Substitutions in a nanobody against an Oryzias pyrin domain-containing protein

The target is a pyrin domain-containing protein from Oryzias, possibly just one domain of it: HGIIRDEREDPPKVLLEILYSLGNENFKNFIWHVTNGGFLERFPTIPPFKLEDKRREETVTVMFQSYSVHTLKVTKIVLQEMSEYNLVDKYLTDLPEIPGE

The starting nanobody, numbered sequentially rather than by an antibody scheme: QVQLVESGGGLVQAGGSLRLSCAVSGRTSNVLGTGWFRQAPGKEREFVATIAFFGDITLYADSVKGRFTISRDTAKNMVFLQMNSLKIEDTALYYCAVKEFTFSGGILYIIEYKYWGQGTQVTVSS

Predicted starting complex, target first:
């Protein structure tokens, strides 16, 4: 088969599907990790006011505004901190490498 | 663009069952889910059921809960509405429609129910 497949999926779609798969409690935990975590030396947290009471769709916008090309990598790290390994395996195993790592 | 084709309508006695099908084709990469809506003569189109494609999360109008079941075949881009215990009040033209997103200028936009099929008629007789 050819190389044309959904691995080149639009990163916003990937994040949206991940957030939709989180139940309400786990979505709150995701927001908490992004706004309060000291888990990453390279990635600043998002100020809580930007994500307070936002829907999943609006959260996608804020994540991309904050992390740009690194958005899915940050998402992967947050999900690993949350022990959501099934979502990582399903959506995030083939992320591009960060240059210089 | 997305294309939608409904089928499976027909004439059925009250208490009977029908299964509607919606074939979704065209540019489906941004489709997030499919919904069923209905319109009786002289009334506005009303929501019946939706299924989000990720997680297969469903939502139903109160008037059909427990009688109708929405489902999908992911491999074939087909969505179904199983209608049981049909009532005369269920008589309507049934439409399927899609929910989509776009990502433009760094902003994700949700587009709810821009594309519709032509509908399939369900007529419930006494």
């Amino acid at each position: 088969h050819g190389i044309i497949r959904d691995e080149r999926e639009d990163p916003p779609k990937v994040l949206l599907e991940i957030l939709y798969s989180l139940g309400n409690e786990n979505f709150k935990n995701f927001i908490w990790h992004v706004t309060n975590g000291g888990f990453l030396e390279r990635f600043p947290t998002i100020p809580p006011f930007k994500l307070e009471d936002k829907r999943r769709e609006e959260t996608v916008t804020v994540m991309f505004q904050s992390y740009s090309v690194h958005t899915l990598k940050v998402t992967k790290i947050v999900l690993q901190e949350m022990s959501e390994y099934n979502l990582v395996d399903k959506y995030l195993t083939d992320l591009p490498e960060i240059p210089g790592e | 663009q997305v294309q939608l084709v409904e089928s499976g309508g027909g004439l059925v006695q009250a208490g009977g069952s029908l299964r509607l099908s919606c074939a979704v084709s065209g540019r489906t990469s941004n489709v997030l889910g499919t919904g069923w809506f209905r319109q009786a003569p002289g009334k506005e189109r009303e929501f019946v059921a939706t299924i989000a494609f990720f997680g297969d999360i469903t939502l139903y109008a109160d008037s059909v809960k427990g009688r109708f079941t929405i489902s999908r075949d992911t491999a074939k881009n087909m969505v179904f509405l199983q209608m049981n215990s049909l009532k005369i009040e269920d008589t309507a033209l049934y439409y399927c429609a899609v929910k989509e997103f776009t990502f433009s200028g760094g902003i994700l936009y949700i587009i709810e129910y821009k594309y519709w099929g032509q509908g399939t008629q369900v007529t419930v007789s006494s």

All structures and binding outcomes here are computed predictions, not measurements.

Q: For trial 1, describe the change in predicted affinity when F103L+G106Q is made in the parent sequence, the best design so far.

A: Predicted affinity falls. In the parent's CDR3 loop, F103 rests against target P12 and F64, while G106 only grazes target T61 and Q65. The variant cannot be placed reliably on the target. Leucine gives up a flat aromatic face and glutamine adds bulk where there was no side chain, so either could be responsible.

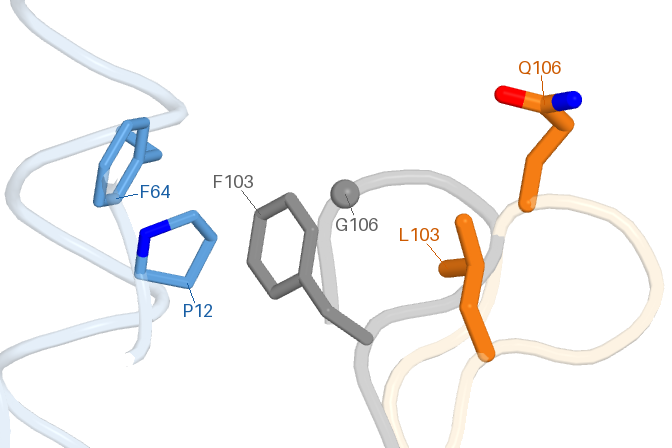
F103L+G106Q laid onto the parent's pose near target P12 and F64, with old side chains gray, new ones orange and target residues blue. Dashes in these pictures mark polar contacts in a single prediction; the text counts only contacts that most of the models share.

Q: A quick check on trial 2, F101M+L108Y: predicted gain, loss or wash?

A: A large loss. Both positions are in CDR3. F101 lies against target K13, and L108 touches target L16, E57 and V60 while making a backbone hydrogen bond to T61. No dependable bound structure emerges for the variant. Tyrosine may be too large for the space between the target's helices, or flexible methionine a poor substitute for a ring; the pair does not tell us which.

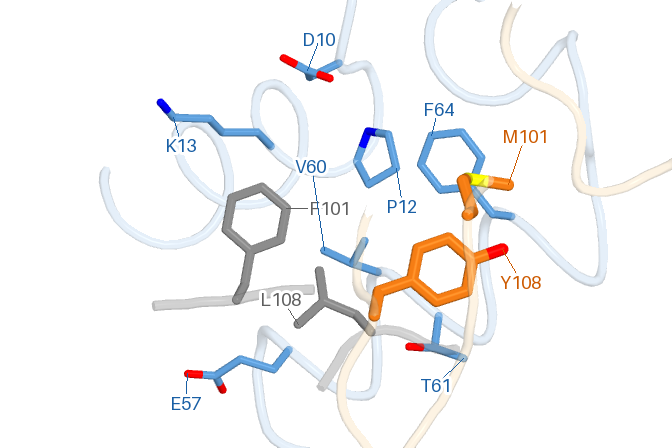
F101M+L108Y with target D10, P12, K13, E57, V60, T61 and F64.

Q: In trial 3, does K99E+I110V tend to improve or spoil predicted binding?

A: It spoils it badly. In CDR3, K99 hardly reaches target Y20, and I110 sits against target E57. The variant's position on the target is uncertain. Reversing a charge could be costly near a surface bearing acidic E17 and E57, and shortening I110 could loosen its contact, but neither effect is isolated.

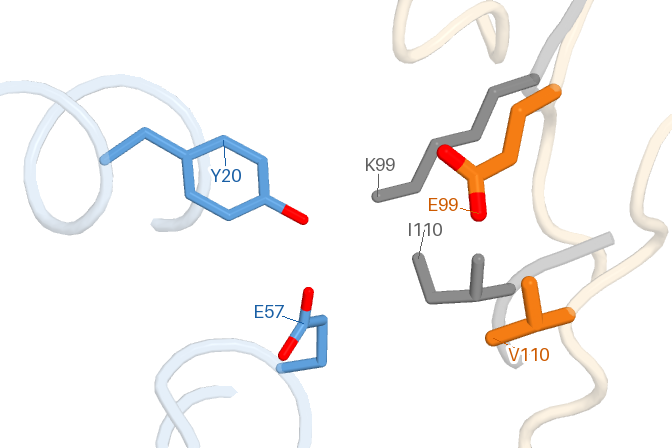
K99E+I110V laid onto the parent's pose, with target Y20 and E57.

Q: Is complex formation predicted to be favoured or disfavoured by L32Y in trial 4?

A: Strongly disfavoured. L32, in CDR1, makes a nonpolar contact with target L16, and with tyrosine there the prediction settles on no trustworthy arrangement. A longer, rigid ring may crowd the helix, or its hydroxyl may be buried without a partner.

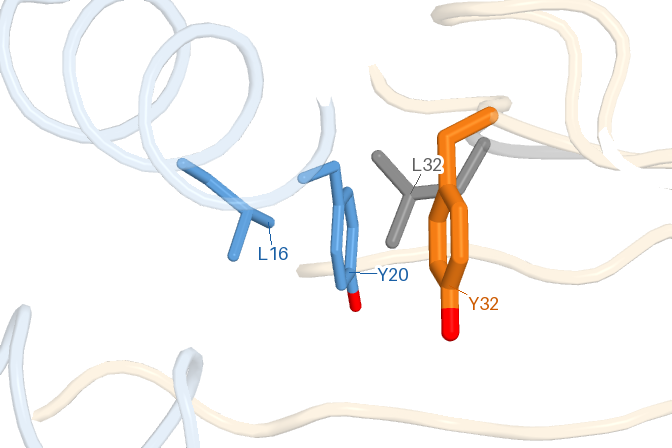
L32Y laid onto the parent's pose, with target L16 and Y20.

Q: Is the F54H variant of trial 5 predicted to be a poorer binder than the parent sequence?

A: No, it is roughly equivalent. F54, in CDR2, leans on target E17 and Y20. Histidine keeps Y20, drops E17, and both touches and hydrogen-bonds to target S21. Elsewhere, the binder's L108 loses contact with target L16. The gains and losses appear to cancel, so a new hydrogen bond need not mean a better design. The parent stays.

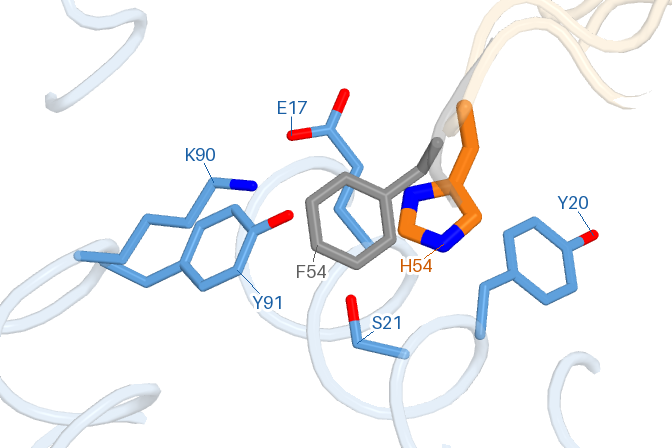
F54H with target E17, Y20, S21, K90 and Y91.

Q: True or false for trial 6: F54V changes predicted binding very little.

A: False; predicted binding improves. Valine keeps phenylalanine's contacts with target E17 and Y20 and adds S21. A smaller side chain thus reaches more of the helix, which suggests that a compact, branched group nestles against this surface better than either ring does. F54V joins the parent sequence.

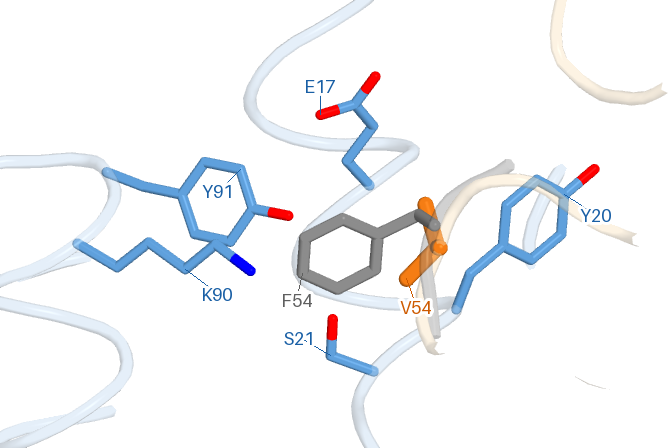
F54V with target E17, Y20, S21, K90 and Y91.

Q: What change in predicted affinity results from I107T+L108T in trial 7?

A: Predicted affinity falls steeply. The binder's I107 contacts target T61, and its neighbour L108 spans target L16, E57 and V60. With threonine at both positions, no convincing complex is predicted. Replacing adjacent hydrophobic side chains with shorter, polar ones probably strips CDR3 of nonpolar surface it needs, although we cannot divide the cost between them.

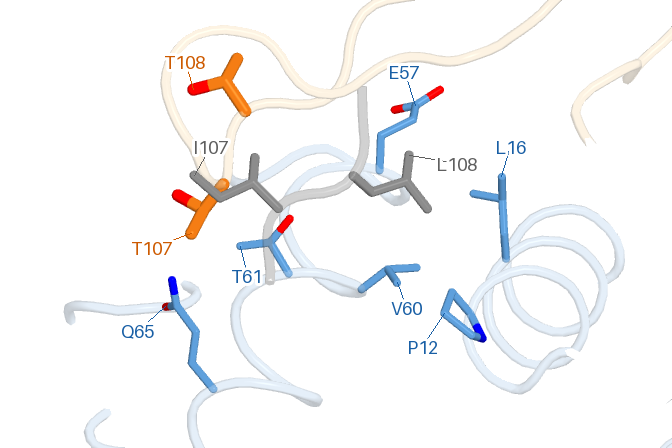
I107T+L108T laid onto the parent's pose, with target P12, L16, E57, V60, T61 and Q65.

Q: Trial 8 makes L32F: is the prediction a gain, a loss or a wash?

A: A loss, and a large one. In the current parent, L32 touches target Y20 as well as L16. Phenylalanine, like tyrosine before it, leaves the binding geometry unresolved. Since this ring has no hydroxyl, the likelier problem in both cases is aromatic size and shape at a site that suits leucine.

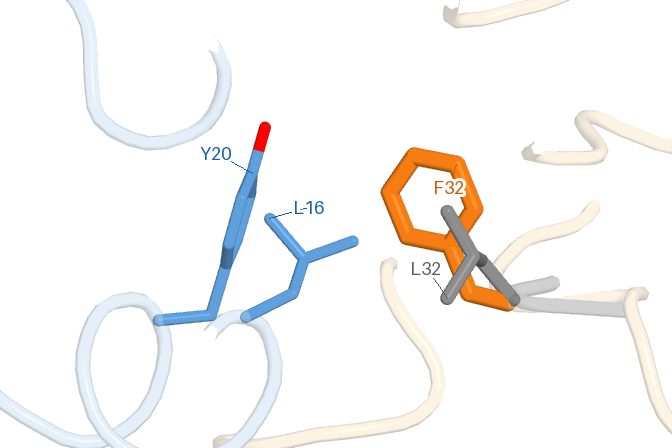
L32F with target L16 and Y20.

Q: Could you say whether N30R, in trial 9, is expected to improve or spoil binding?

A: It is expected to improve it. N30, in CDR1, only brushes target D10, which lies in a loop just before the helix carrying K13 and L16. Arginine forms a salt bridge with that aspartate. Its length and positive charge seem to turn a marginal contact into a useful one, and N30R is carried forward.

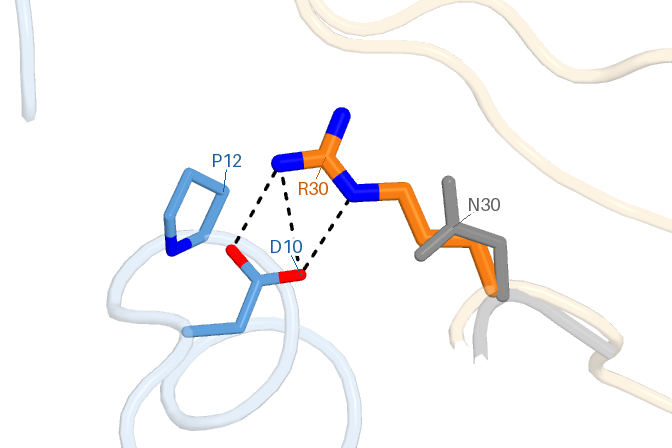
N30R with target D10 and P12.

Q: In trial 10, does I107V favour or disfavour the modelled complex?

A: Neither; the prediction is about the same. Valine in this CDR3 position rests on target T61 just as isoleucine does. Both are nonpolar and branch close to the backbone, and isoleucine's extra carbon apparently contributes little. The parent keeps I107.

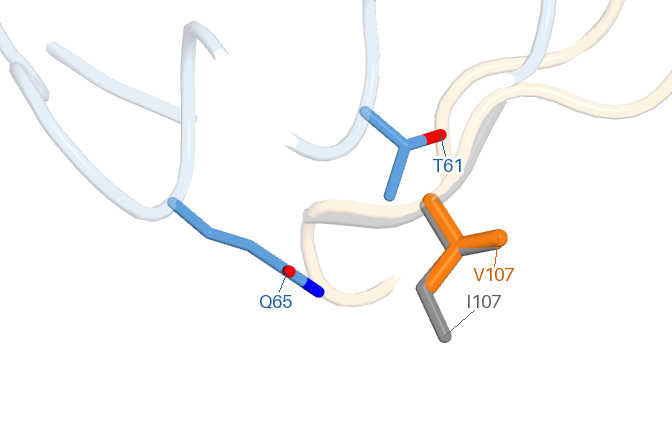
I107V with target T61 and Q65.

Q: Is the I110L+K114Y variant of trial 11 expected to bind more poorly than the parent sequence?

A: No, it is expected to bind better. Leucine at binder position 110 lies against target E57, as isoleucine does, while position 114, also in CDR3, has no consistent target contact as either lysine or tyrosine. The contacts do not explain the gain. A subtly better fit or a change in the loop's shape is possible, but neither substitution can take the credit alone. Both enter the parent sequence.

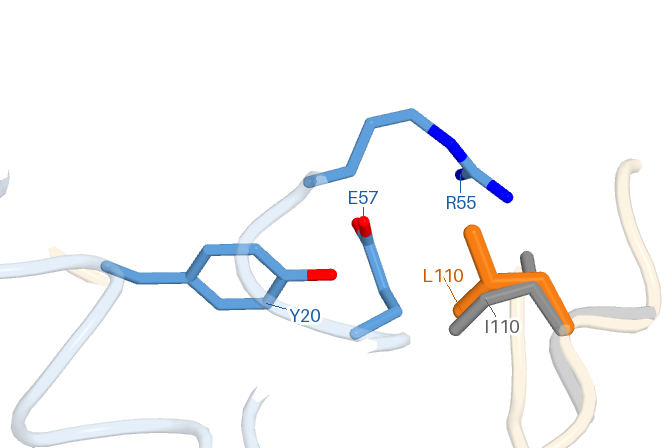
I110L with target Y20, R55 and E57.

Q: True or false for trial 12: compared with the parent sequence, V54F makes little difference to predicted binding.

A: False; predicted binding deteriorates sharply. Restoring phenylalanine in CDR2 keeps valine's contacts with target Y20 and S21 but loses E17, and the binder's L32 also parts from Y20. The ring may be keeping CDR1 from settling against the helix. Valine is now preferred over phenylalanine in different sequence backgrounds, and it stays.

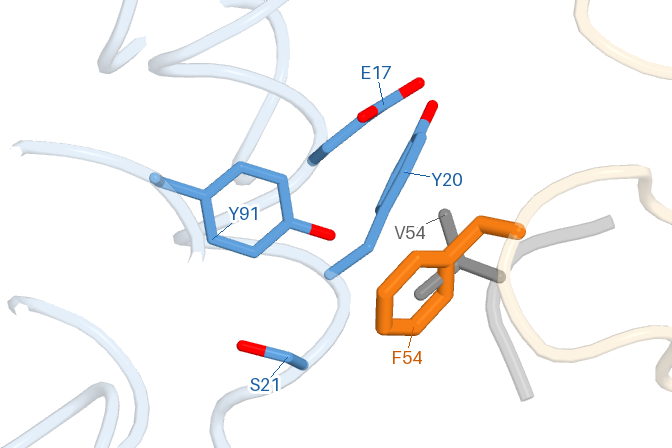
V54F with target E17, Y20, S21 and Y91.

Q: Describe how predicted affinity responds to L108W in trial 13.

A: It falls a long way. The binder's L108 bridges target L16 on one helix and E57 and V60 on another, with its backbone hydrogen bond to T61 alongside. The tryptophan variant has no reliable placement. This time position 108 changes alone, and the result suggests a space too tight for a large ring. Together with the earlier variants containing tyrosine or threonine, it points to a need for a medium-sized hydrophobic side chain.

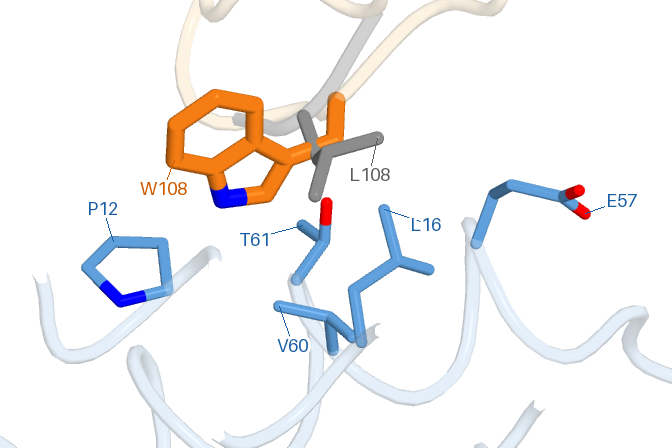
L108W laid onto the parent's pose, with target P12, L16, E57, V60 and T61.

Q: Another quick check, on G106Y in trial 14: predicted gain, loss or wash?

A: A heavy loss. The binder's G106 makes only glancing contact with target T61 and Q65, yet tyrosine there leaves the complex poorly defined. Glycine fits where side chains cannot and permits backbone angles that other residues resist. Either property could matter in this part of CDR3, and either would fit the decline in trial 1, which includes G106Q.

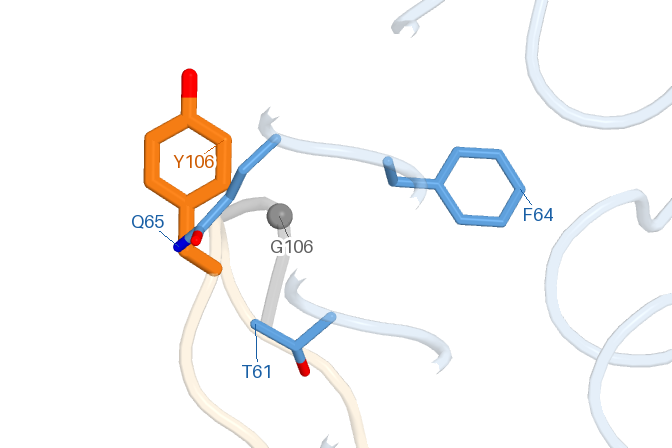
G106Y laid onto the parent's pose, with target T61, F64 and Q65.

Q: Would you tell me whether R30N tends to improve or spoil predicted binding in trial 15?

A: It tends to spoil it. The salt bridge between the binder's R30 and target D10 disappears, and the shorter, neutral asparagine scarcely meets the aspartate. This mirrors trial 9 and supports the inference that the charge pair is what helps. R30 remains.

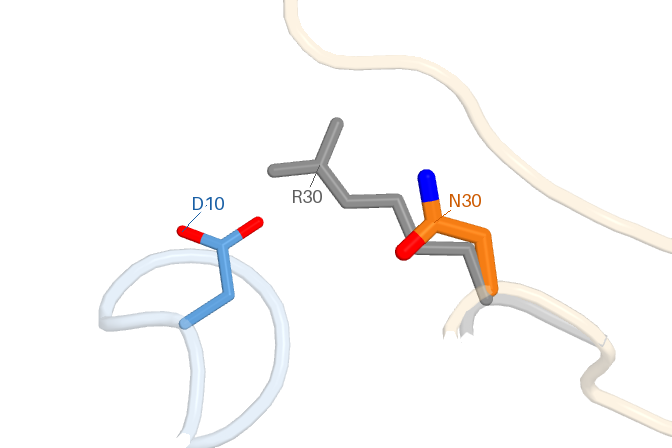
R30N with target D10.

Q: Is complex formation favoured or disfavoured in the prediction for F101Y, trial 16?

A: Disfavoured, by a wide margin. In the current parent, F101 of CDR3 contacts target K13 and L16. Tyrosine keeps K13, loses L16 and hydrogen-bonds to target D10, while the binder's R30 loses its salt bridge to that same aspartate. The added hydroxyl seems to compete with arginine for D10, trading a charge pair and a nonpolar contact for a less valuable bond.

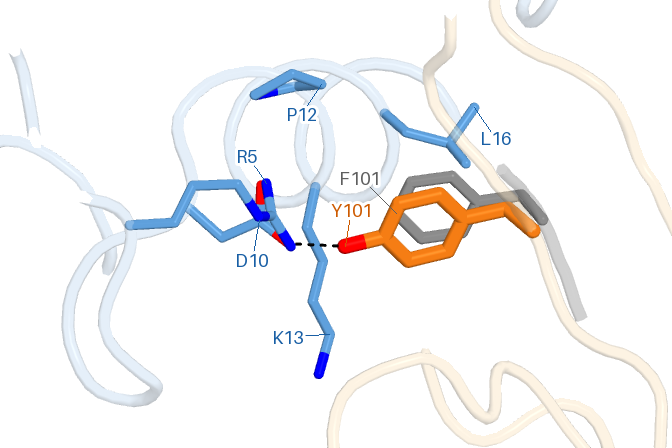
F101Y with target R5, D10, P12, K13 and L16.

Q: For trial 17, is I107F a poorer predicted binder than the parent sequence?

A: Yes, a poorer one. Phenylalanine keeps the contact that the binder's I107 makes with target T61 and extends to Q65, so the decline is not explained by a missing contact. Given that valine is tolerated, this position may prefer a compact, branched side chain to a ring lying over polar residues.

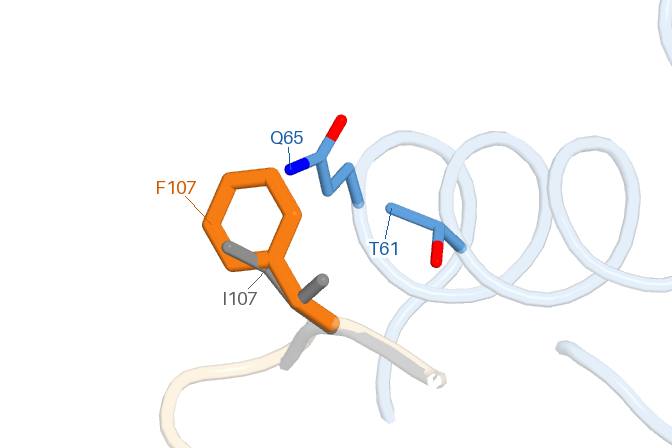
I107F with target T61 and Q65.

Q: True or false for trial 18: F103A leaves predicted binding almost unchanged.

A: False; it deteriorates greatly. The binder's F103 lies against target P12 and F64, whose rings offer good nonpolar partners for an aromatic side chain. Alanine's methyl group is unlikely to span them, and the variant finds no well-defined position on the target. With the decline of the F103L-containing variant in trial 1, this suggests that the ring helps anchor CDR3.

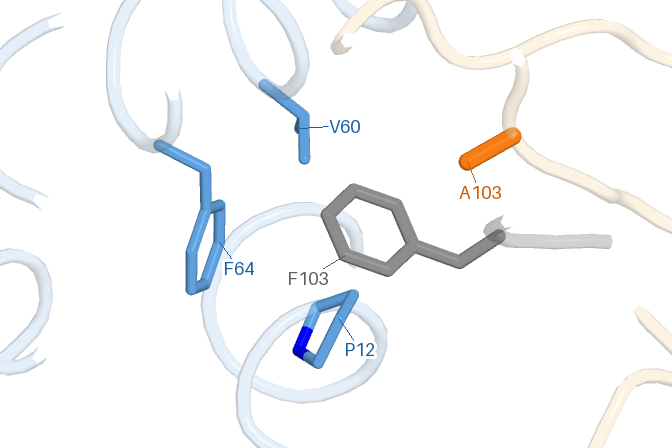
F103A laid onto the parent's pose, with target P12, V60 and F64.

The best design overall is the one from trial 11, carrying N30R+F54V+I110L+K114Y. It is predicted to bind far better than the starting nanobody, with moderate confidence in the modelled interface.

Its sequence is: QVQLVESGGGLVQAGGSLRLSCAVSGRTSRVLGTGWFRQAPGKEREFVATIAFVGDITLYADSVKGRFTISRDTAKNMVFLQMNSLKIEDTALYYCAVKEFTFSGGILYLIEYYYWGQGTQVTVSS

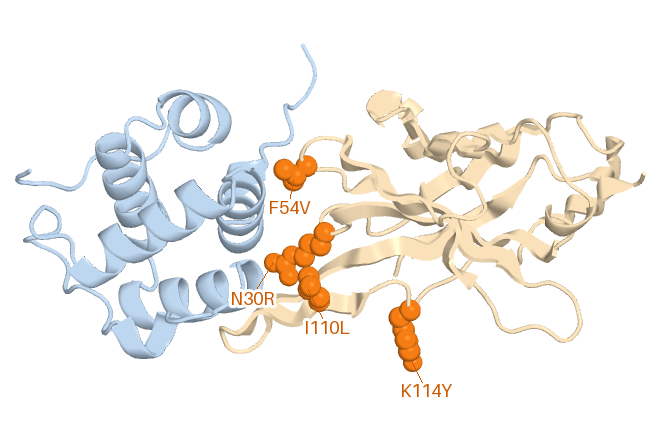
The final complex, with the target pale blue, the binder pale orange and side chains that differ from the start shown as orange spheres.

What, then, does this target want from a binder? The predictions favour closely fitted hydrophobic side chains across its helices, mostly from CDR3. Binder L108 reaches target L16, E57 and V60, with a backbone hydrogen bond to T61. Phenylalanine suits binder position 103, against target P12 and F64, and position 101, against K13 and L16. Isoleucine or valine serves at binder position 107, against target T61. Binder L110, beside target E57, is favoured together with Y114, though their separate contributions are unknown.

From the other loops, the predictions favour leucine at binder position 32, against target L16 and Y20, and compact valine at 54, against E17, Y20 and S21. Binder R30 supplies the salt bridge to target D10, while neighbouring S29, never varied, keeps a backbone hydrogen bond to target K13.

They disfavour aromatic rings at binder positions 32, 54, 106, 107 and 108, cutting back the ring at 103, and a hydroxyl at 101 that competes for target D10. Glycine at binder position 106 is best kept, and the pairs K99E+I110V and I107T+L108T avoided. In these models, an added contact tends to pay only when the side chain fits and leaves its neighbours' best interactions intact.